The target is a phosphopantetheine-binding protein from the Terrabacteria group.

Target sequence: MNIPANTDAVRAYERLLVGLARAAGRQEQDRVLIETPLRDLGFESVSLVALYGAVERALGMEWSETVPQEALRSIAAMAVYLAETEGMPS

Starting nanobody, numbered sequentially along the chain: QVQLVESGGGLVQAGGSLRLSCTASGRTSGNYLTAWFRQAPGKERDRVSAINYNGLITWYHDSVKGRFTISRDNAKNTVYLQMNSLKPEDTAVYYCAAKRGYNIFNPEPYDYWGQGTQVTVSS

Modelled complex:
């Protein structure tokens, strides 16, 4: 069941995802473009899987097999998705 | 099942500090969110702060930001609430609560509750 996202939750997940993206070495600038598709930030199959796994470990969750492709497109989209879902504890 | 026990409450003068502890026992395996709630007489119970299972994500109610810090030590199965610059309006019974999940911003009910510890801040 989804819950309405609030601004605090979205911002917190954006900060987490920016940190994880920087750790993956995909952004050389201090500012990460949260609206830019991850593939345009240099993520590809291996680095995307690594990022998704890093999110799972940071949150203690598992991505749903039914997660919409649009939710995984950018940091901003992922943040909204994470803020709106209950999550599945691992 | 999980049992939670709070400690560290007491009487303190305004401007003072206290550290609350919430120690979990029982089936503590799994990824638990932990939160501190407080309830003053005649008031509803409000969430004060929350922390995810490994401590990477925290949340604070606006009334306590900058004064309270939540943390955890998973080797001890304990979550802490460091309360600094205490005000009389912080007087309440403080409860720790836990639920499984990842989304600490979701206010939906927590499954396990301690019995509470009294914090009284005198002026």

All structures and outcomes here are computed predictions, and none has been confirmed by experiment.

## N103P

What happens when the nanobody's Asn103, in CDR3, becomes proline? Predicted affinity falls sharply, and the starting design remains the baseline. Asn103 hydrogen-bonds to the target's Tyr13 and to the backbone of its Leu82, Ala83 and Thr85. Proline cannot donate hydrogen bonds and restricts the loop's shape, which may explain why this variant cannot be placed reliably on the target.

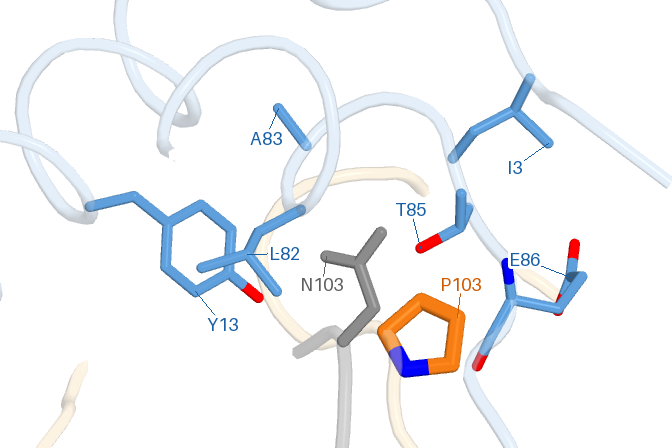
N103P overlaid on the baseline pose near target Tyr13, Leu82, Ala83 and Thr85, with the old side chain gray, the new one orange and target residues blue. The close-ups each come from a single predicted structure, whose polar contacts are dashed; the discussion ignores those that don't recur across predictions.

## Y102F

How much does the hydroxyl of the neighboring Tyr102 matter? Removing it is predicted to be neutral, so the baseline stands. Tyrosine hydrogen-bonds to the target's Leu82 and Thr85. Phenylalanine loses those bonds and the contacts with target Tyr13 and Glu86, but still nestles against Leu59, Met61, Leu82, Thr85 and Gly87. The ring appears to matter more than the hydroxyl in this largely hydrophobic pocket.

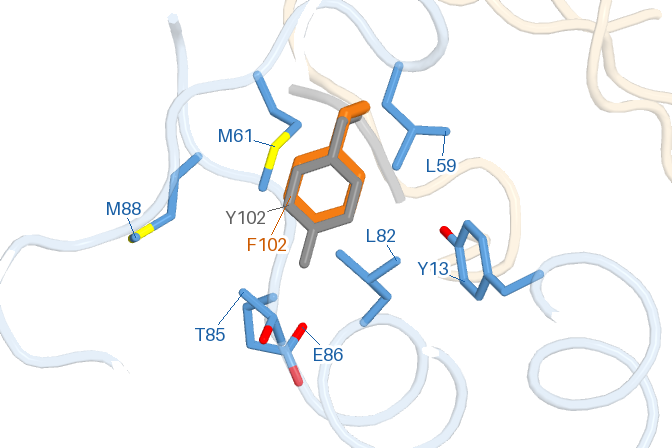
Y102F among target Tyr13, Leu59, Met61, Leu82 and Thr85.

## N52M and F105M

How does methionine fare at both Asn52 in CDR2 and Phe105 in CDR3? The pair is predicted to be strongly deleterious and is dropped. Asn52 only grazes the target's Ala58 and Leu59, while Phe105 lies against its helical Ala9, Ala12 and Tyr13. A flexible methionine may cover that surface less well than a flat ring, but the variant has no dependable pose and either mutation could be responsible.

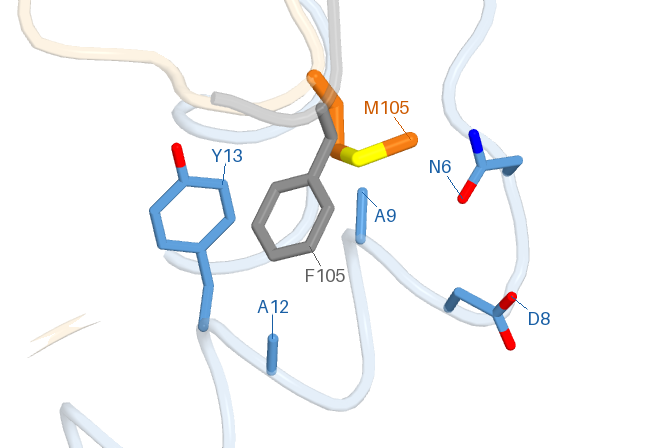
F105M overlaid on the baseline pose near target Ala9, Ala12 and Tyr13.

## Y102W and N106S

What follows from a larger ring at 102 and a smaller polar residue at 106? Predicted affinity rises, and this variant becomes the baseline. Trp102 keeps most of tyrosine's pocket contacts, exchanging its hydrogen bonds for a backbone-to-backbone bond with target Gly87. Ser106 bonds to target Glu86 as asparagine does, and also reaches its backbone. Fuller packing or the added bonds could each help.

Elsewhere, the nanobody's Trp59 bonds to target Asp8, its Glu108 comes near target Glu86, and its Asn31 and Asn103 lose their bonds to target Gly60 and Ala83, respectively.

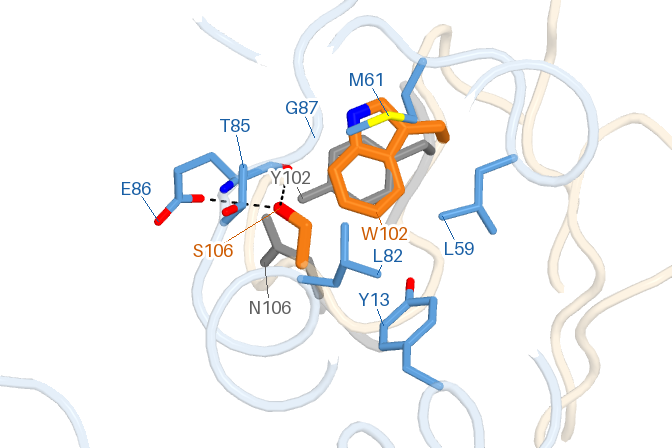
Y102W and N106S with target Leu59, Met61, Leu82, Glu86 and Gly87.

## E108V

What does replacing the acidic Glu108 in CDR3 with valine do? Predicted affinity is essentially unchanged, and the mutation is not kept. Valine removes a negative charge near the target's Glu86, but makes only faint contact there. Meanwhile, the nanobody's Asn31 regains its bond to target Gly60 and Trp59 loses its bond to target Asp8, so gains and losses may cancel.

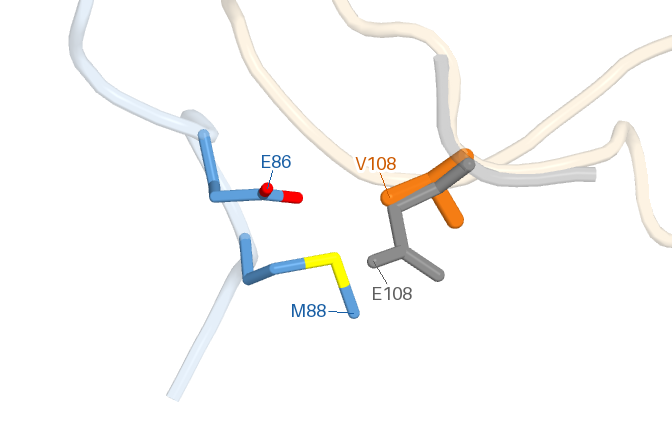
E108V beside target Glu86 and Met88.

## I57L and K99R

What comes of two conservative mutations, I57L in CDR2 and K99R in CDR3? The variant is predicted to bind better, and both join the baseline. Ile57 touches the target's Leu16 and Leu59, whereas leucine reaches Tyr13. Lys99 has no consistent partner, while arginine brushes target Glu86, Gly87 and Met88. A better hydrophobic fit or a favorable charge near Glu86 may be responsible. The nanobody also recovers the bond from Asn31 to target Gly60, while Trp59 and Phe105 lose touch with target Asp8.

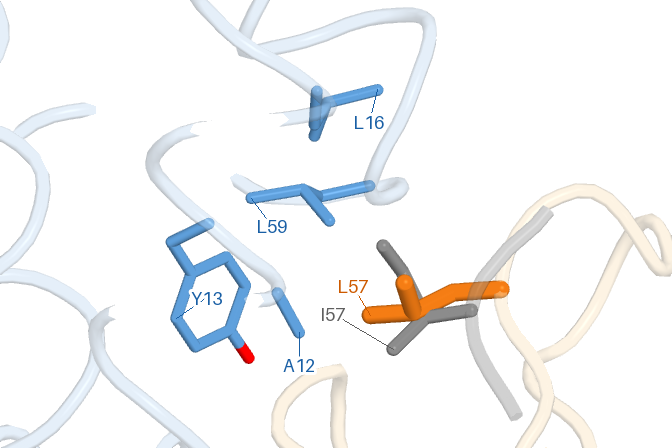
I57L near target Ala12, Tyr13, Leu16 and Leu59.

## N103W and F105M

What if CDR3 carries tryptophan at 103 and methionine at 105? Predicted affinity decreases steeply, so neither is adopted. No trustworthy pose emerges. Tryptophan is probably too bulky to reproduce Asn103's bonds to target Tyr13, Leu82 and Thr85, and methionine again removes the ring lying against target Ala9 and Ala12. Their separate effects are unknown.

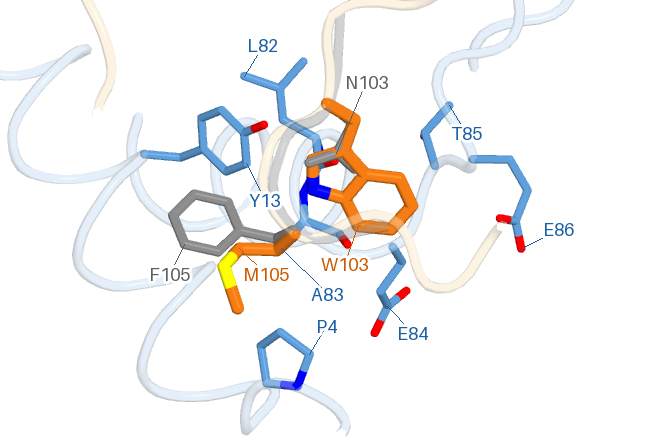
N103W and F105M overlaid on the baseline pose, with target Tyr13, Leu82, Ala83 and Thr85.

## Y53V and N103H

How do valine at 53 in CDR2 and histidine at 103 compare with the baseline? The variant is predicted to bind far worse and is set aside. Tyr53 bonds to the backbone of target Arg57 and covers Leu59 and Gly60, while valine hardly reaches Leu59. His103 keeps the bond to target Thr85 and meets Glu86, but loses Tyr13 and Leu82. Both positions give up hydrogen bonds, so both may contribute.

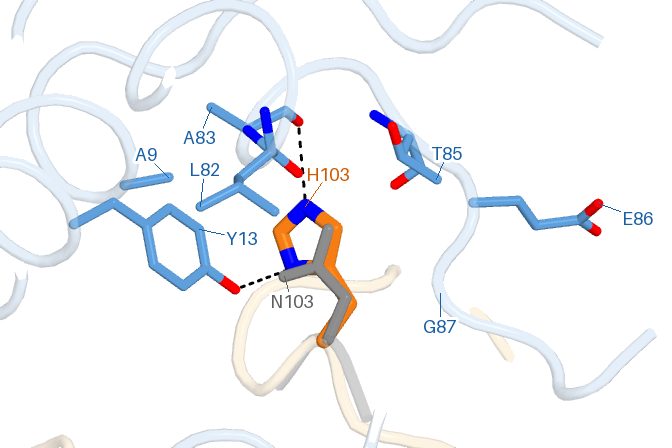
N103H near target Tyr13, Leu82, Thr85 and Glu86.

## Y53E and W102Y

What is the effect of glutamate at 53 together with a return to tyrosine at 102? Predicted affinity falls, leaving the baseline in place. Glu53 finds no lasting partner, plausibly because a charged side chain is a poor substitute for a ring over target Leu59 and Gly60. Tyr102 bonds to the backbone of target Leu82 and Thr85, but lacks tryptophan's Tyr13 contact and Gly87 bond. The nanobody also settles differently, with Arg99 forming a salt bridge to target Glu86 and Ser106 losing its backbone bond there.

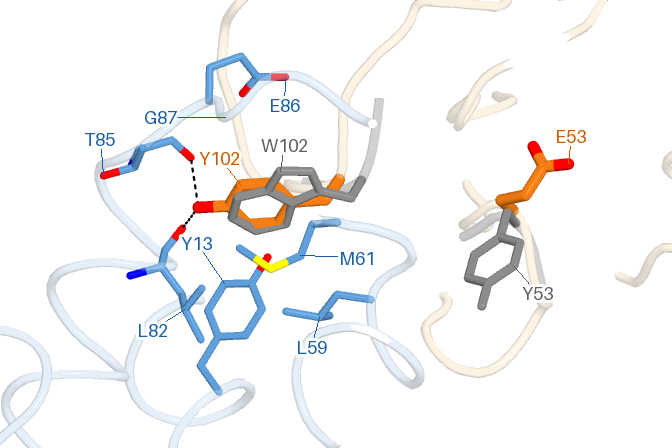
W102Y and Y53E, with target Tyr13, Leu59, Leu82, Thr85 and Gly87.

## L56D and R99F

What about aspartate at 56 in CDR2 and phenylalanine at 99? Together they are predicted to be highly deleterious and are discarded. Leu56 rests on the target's Ala58, whose methyl group offers nothing to a charge. Phenylalanine, in turn, removes Arg99's positive charge near target Glu86. Either could hurt, and the variant's position is too uncertain to say more.

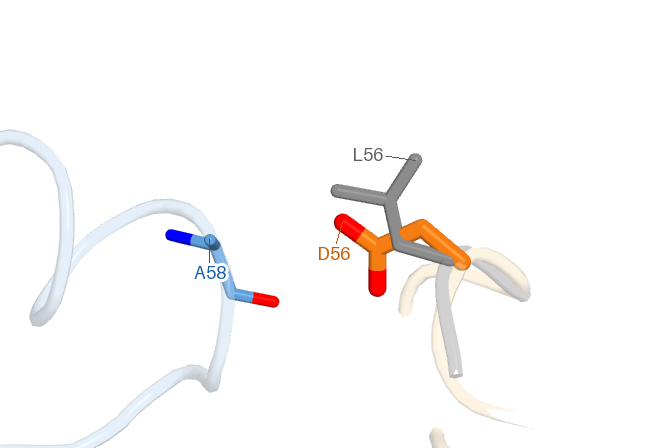
L56D overlaid on the baseline pose beside target Ala58.

## E108V with Leu57 and Arg99

How does E108V behave on a baseline that includes I57L and K99R? This time predicted affinity increases, and the mutation is carried forward. Valine again removes the like charge near target Glu86, but now sits snugly against Glu86 and Met88. That added packing may account for the difference, although the contacts do not show how the intervening mutations allow it. A mutation's effect can depend on the rest of the design.

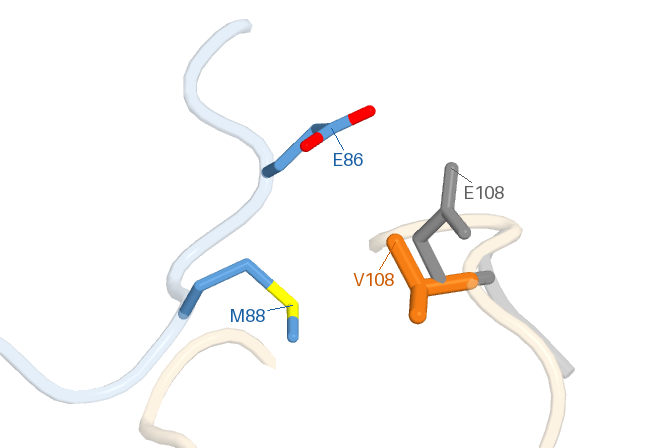
E108V, in the design carrying Leu57 and Arg99, beside target Glu86 and Met88.

## L57S and R100K

What results from serine at 57 and lysine at 100 in CDR3? Predicted affinity falls a long way, and the baseline is retained. Leu57 fits against the target's Tyr13 and Leu59, while Arg100 leans on its Pro89. The variant yields no credible pose. Losing the hydrophobic leucine is a plausible cause, though lysine also lacks arginine's broad, flat tip.

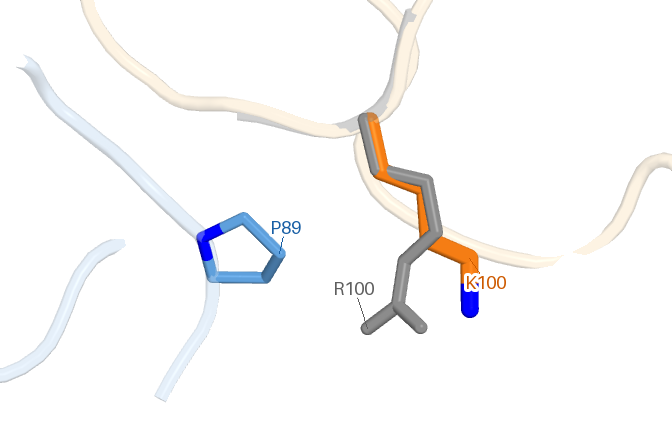
R100K overlaid on the baseline pose beside target Pro89.

## L57V and W102Y

How does the design respond to valine at 57 with tyrosine at 102? It is predicted to bind worse, so both are left behind. The shorter valine only skims target Ala12 and Leu59, missing Tyr13. Tyr102 bonds to target Leu82 but loses Thr85 and Gly87, and the nanobody's Val108 parts from target Met88. A salt bridge from Arg99 to target Glu86 apparently cannot offset the thinner packing.

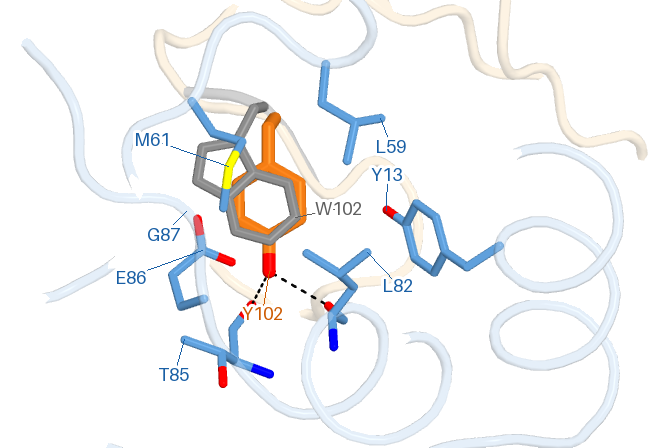
W102Y, from the variant with L57V, among target Tyr13, Leu59, Met61 and Leu82.

## N54A and W102Y

And if tyrosine at 102 is paired with alanine at 54 in CDR2? Predicted affinity decreases, and the baseline holds. Alanine cannot make Asn54's bond to the backbone of target Ala58, and the adjacent Tyr53 loses its contacts too. Tyr102 bonds to target Leu82 and Glu86 instead of Gly87, and Arg99 again forms its salt bridge. Each return to tyrosine fares worse, which hints at a preference for tryptophan, but each comes with a second mutation.

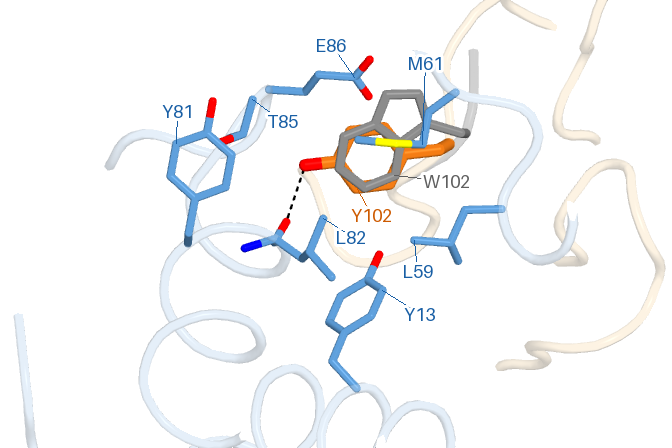
W102Y, from the variant with N54A, among target Tyr13, Leu59, Leu82 and Glu86.

## N31R and W102H

What do arginine at 31 in CDR1 and histidine at 102 bring? The variant is predicted to bind much worse and is not kept. Arg31 touches target Gly60 without asparagine's backbone bond. His102 forms hydrogen bonds with target Tyr13, Leu82 and Gly87, but its smaller, polar ring no longer packs against Tyr13 or Leu82. The nanobody's Arg100, Ser106 and Val108 also lose contacts. Added hydrogen bonds seem not to compensate for these losses.

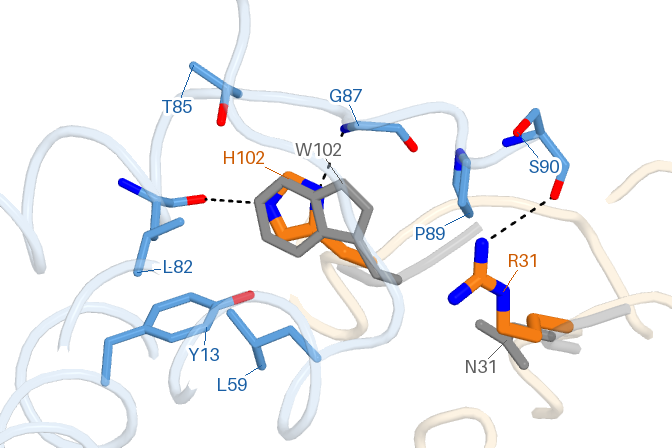
W102H and N31R, with target Tyr13, Leu59, Leu82, Thr85 and Gly87.

## L56P and R99S

What happens with proline at 56 and serine at 99? The combination is predicted to be deleterious and is rejected. Pro56 meets target Leu16 in place of Ala58, and the nanobody's Tyr53 and Asn54 lose their bonds to the target backbone, suggesting that proline reshapes CDR2. Ser99 loses even arginine's light contacts, and Val108 moves off target Glu86, so CDR3 may share in the cost.

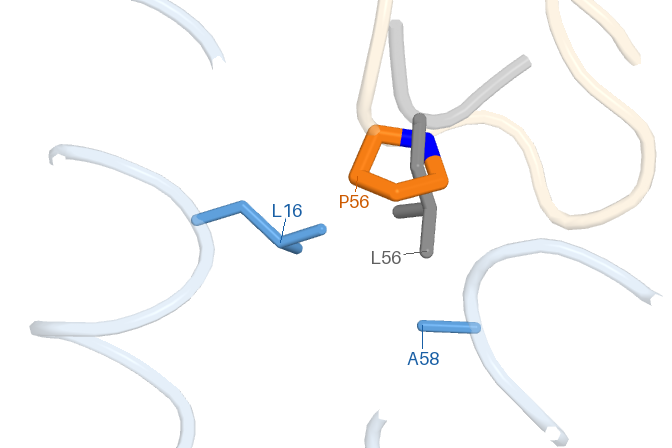
L56P near target Leu16 and Ala58.

## The resulting design

The best design carries I57L, K99R, Y102W, N106S and E108V. It is predicted to bind far better than the starting nanobody, with a confidently modelled interface.

Final sequence: QVQLVESGGGLVQAGGSLRLSCTASGRTSGNYLTAWFRQAPGKERDRVSAINYNGLLTWYHDSVKGRFTISRDNAKNTVYLQMNSLKPEDTAVYYCAARRGWNIFSPVPYDYWGQGTQVTVSS

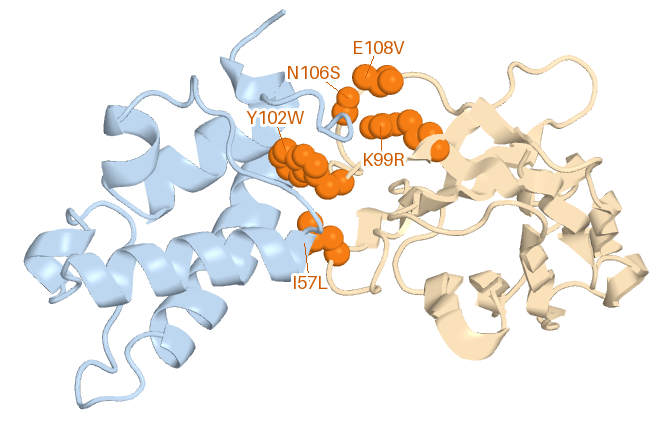
The final complex, with the target pale blue, the nanobody pale orange and side chains that differ from the start as orange spheres.

In CDR3, the predictions favor a large aromatic residue at 102, in the pocket lined by target Tyr13, Leu59, Met61 and Leu82. Tryptophan appears in the best design, and tyrosine's hydroxyl is dispensable. They also favor asparagine at 103, bonding to target Tyr13 and the nearby backbone, and phenylalanine at 105, over target Ala9 and Ala12. Along target residues 86 to 89, the favored combination is arginine at 99 and 100, a small hydrogen-bonding serine at 106 and a nonpolar valine at 108.

In CDR1 and CDR2, the favored design bonds to the backbone of target Gly60, Arg57 and Ala58 through Asn31, Tyr53 and Asn54, while Leu56 and Leu57 supply hydrophobic contact.

The predictions argue against proline or rings at 103, histidine at 102, methionine at 105, smaller side chains at 53, 54 or 57, proline at 56, and acidic residues at 53, 56 or 108. Only proline at 103 and the exchange at 108 are tested alone, so the other warnings are inferences from paired mutations.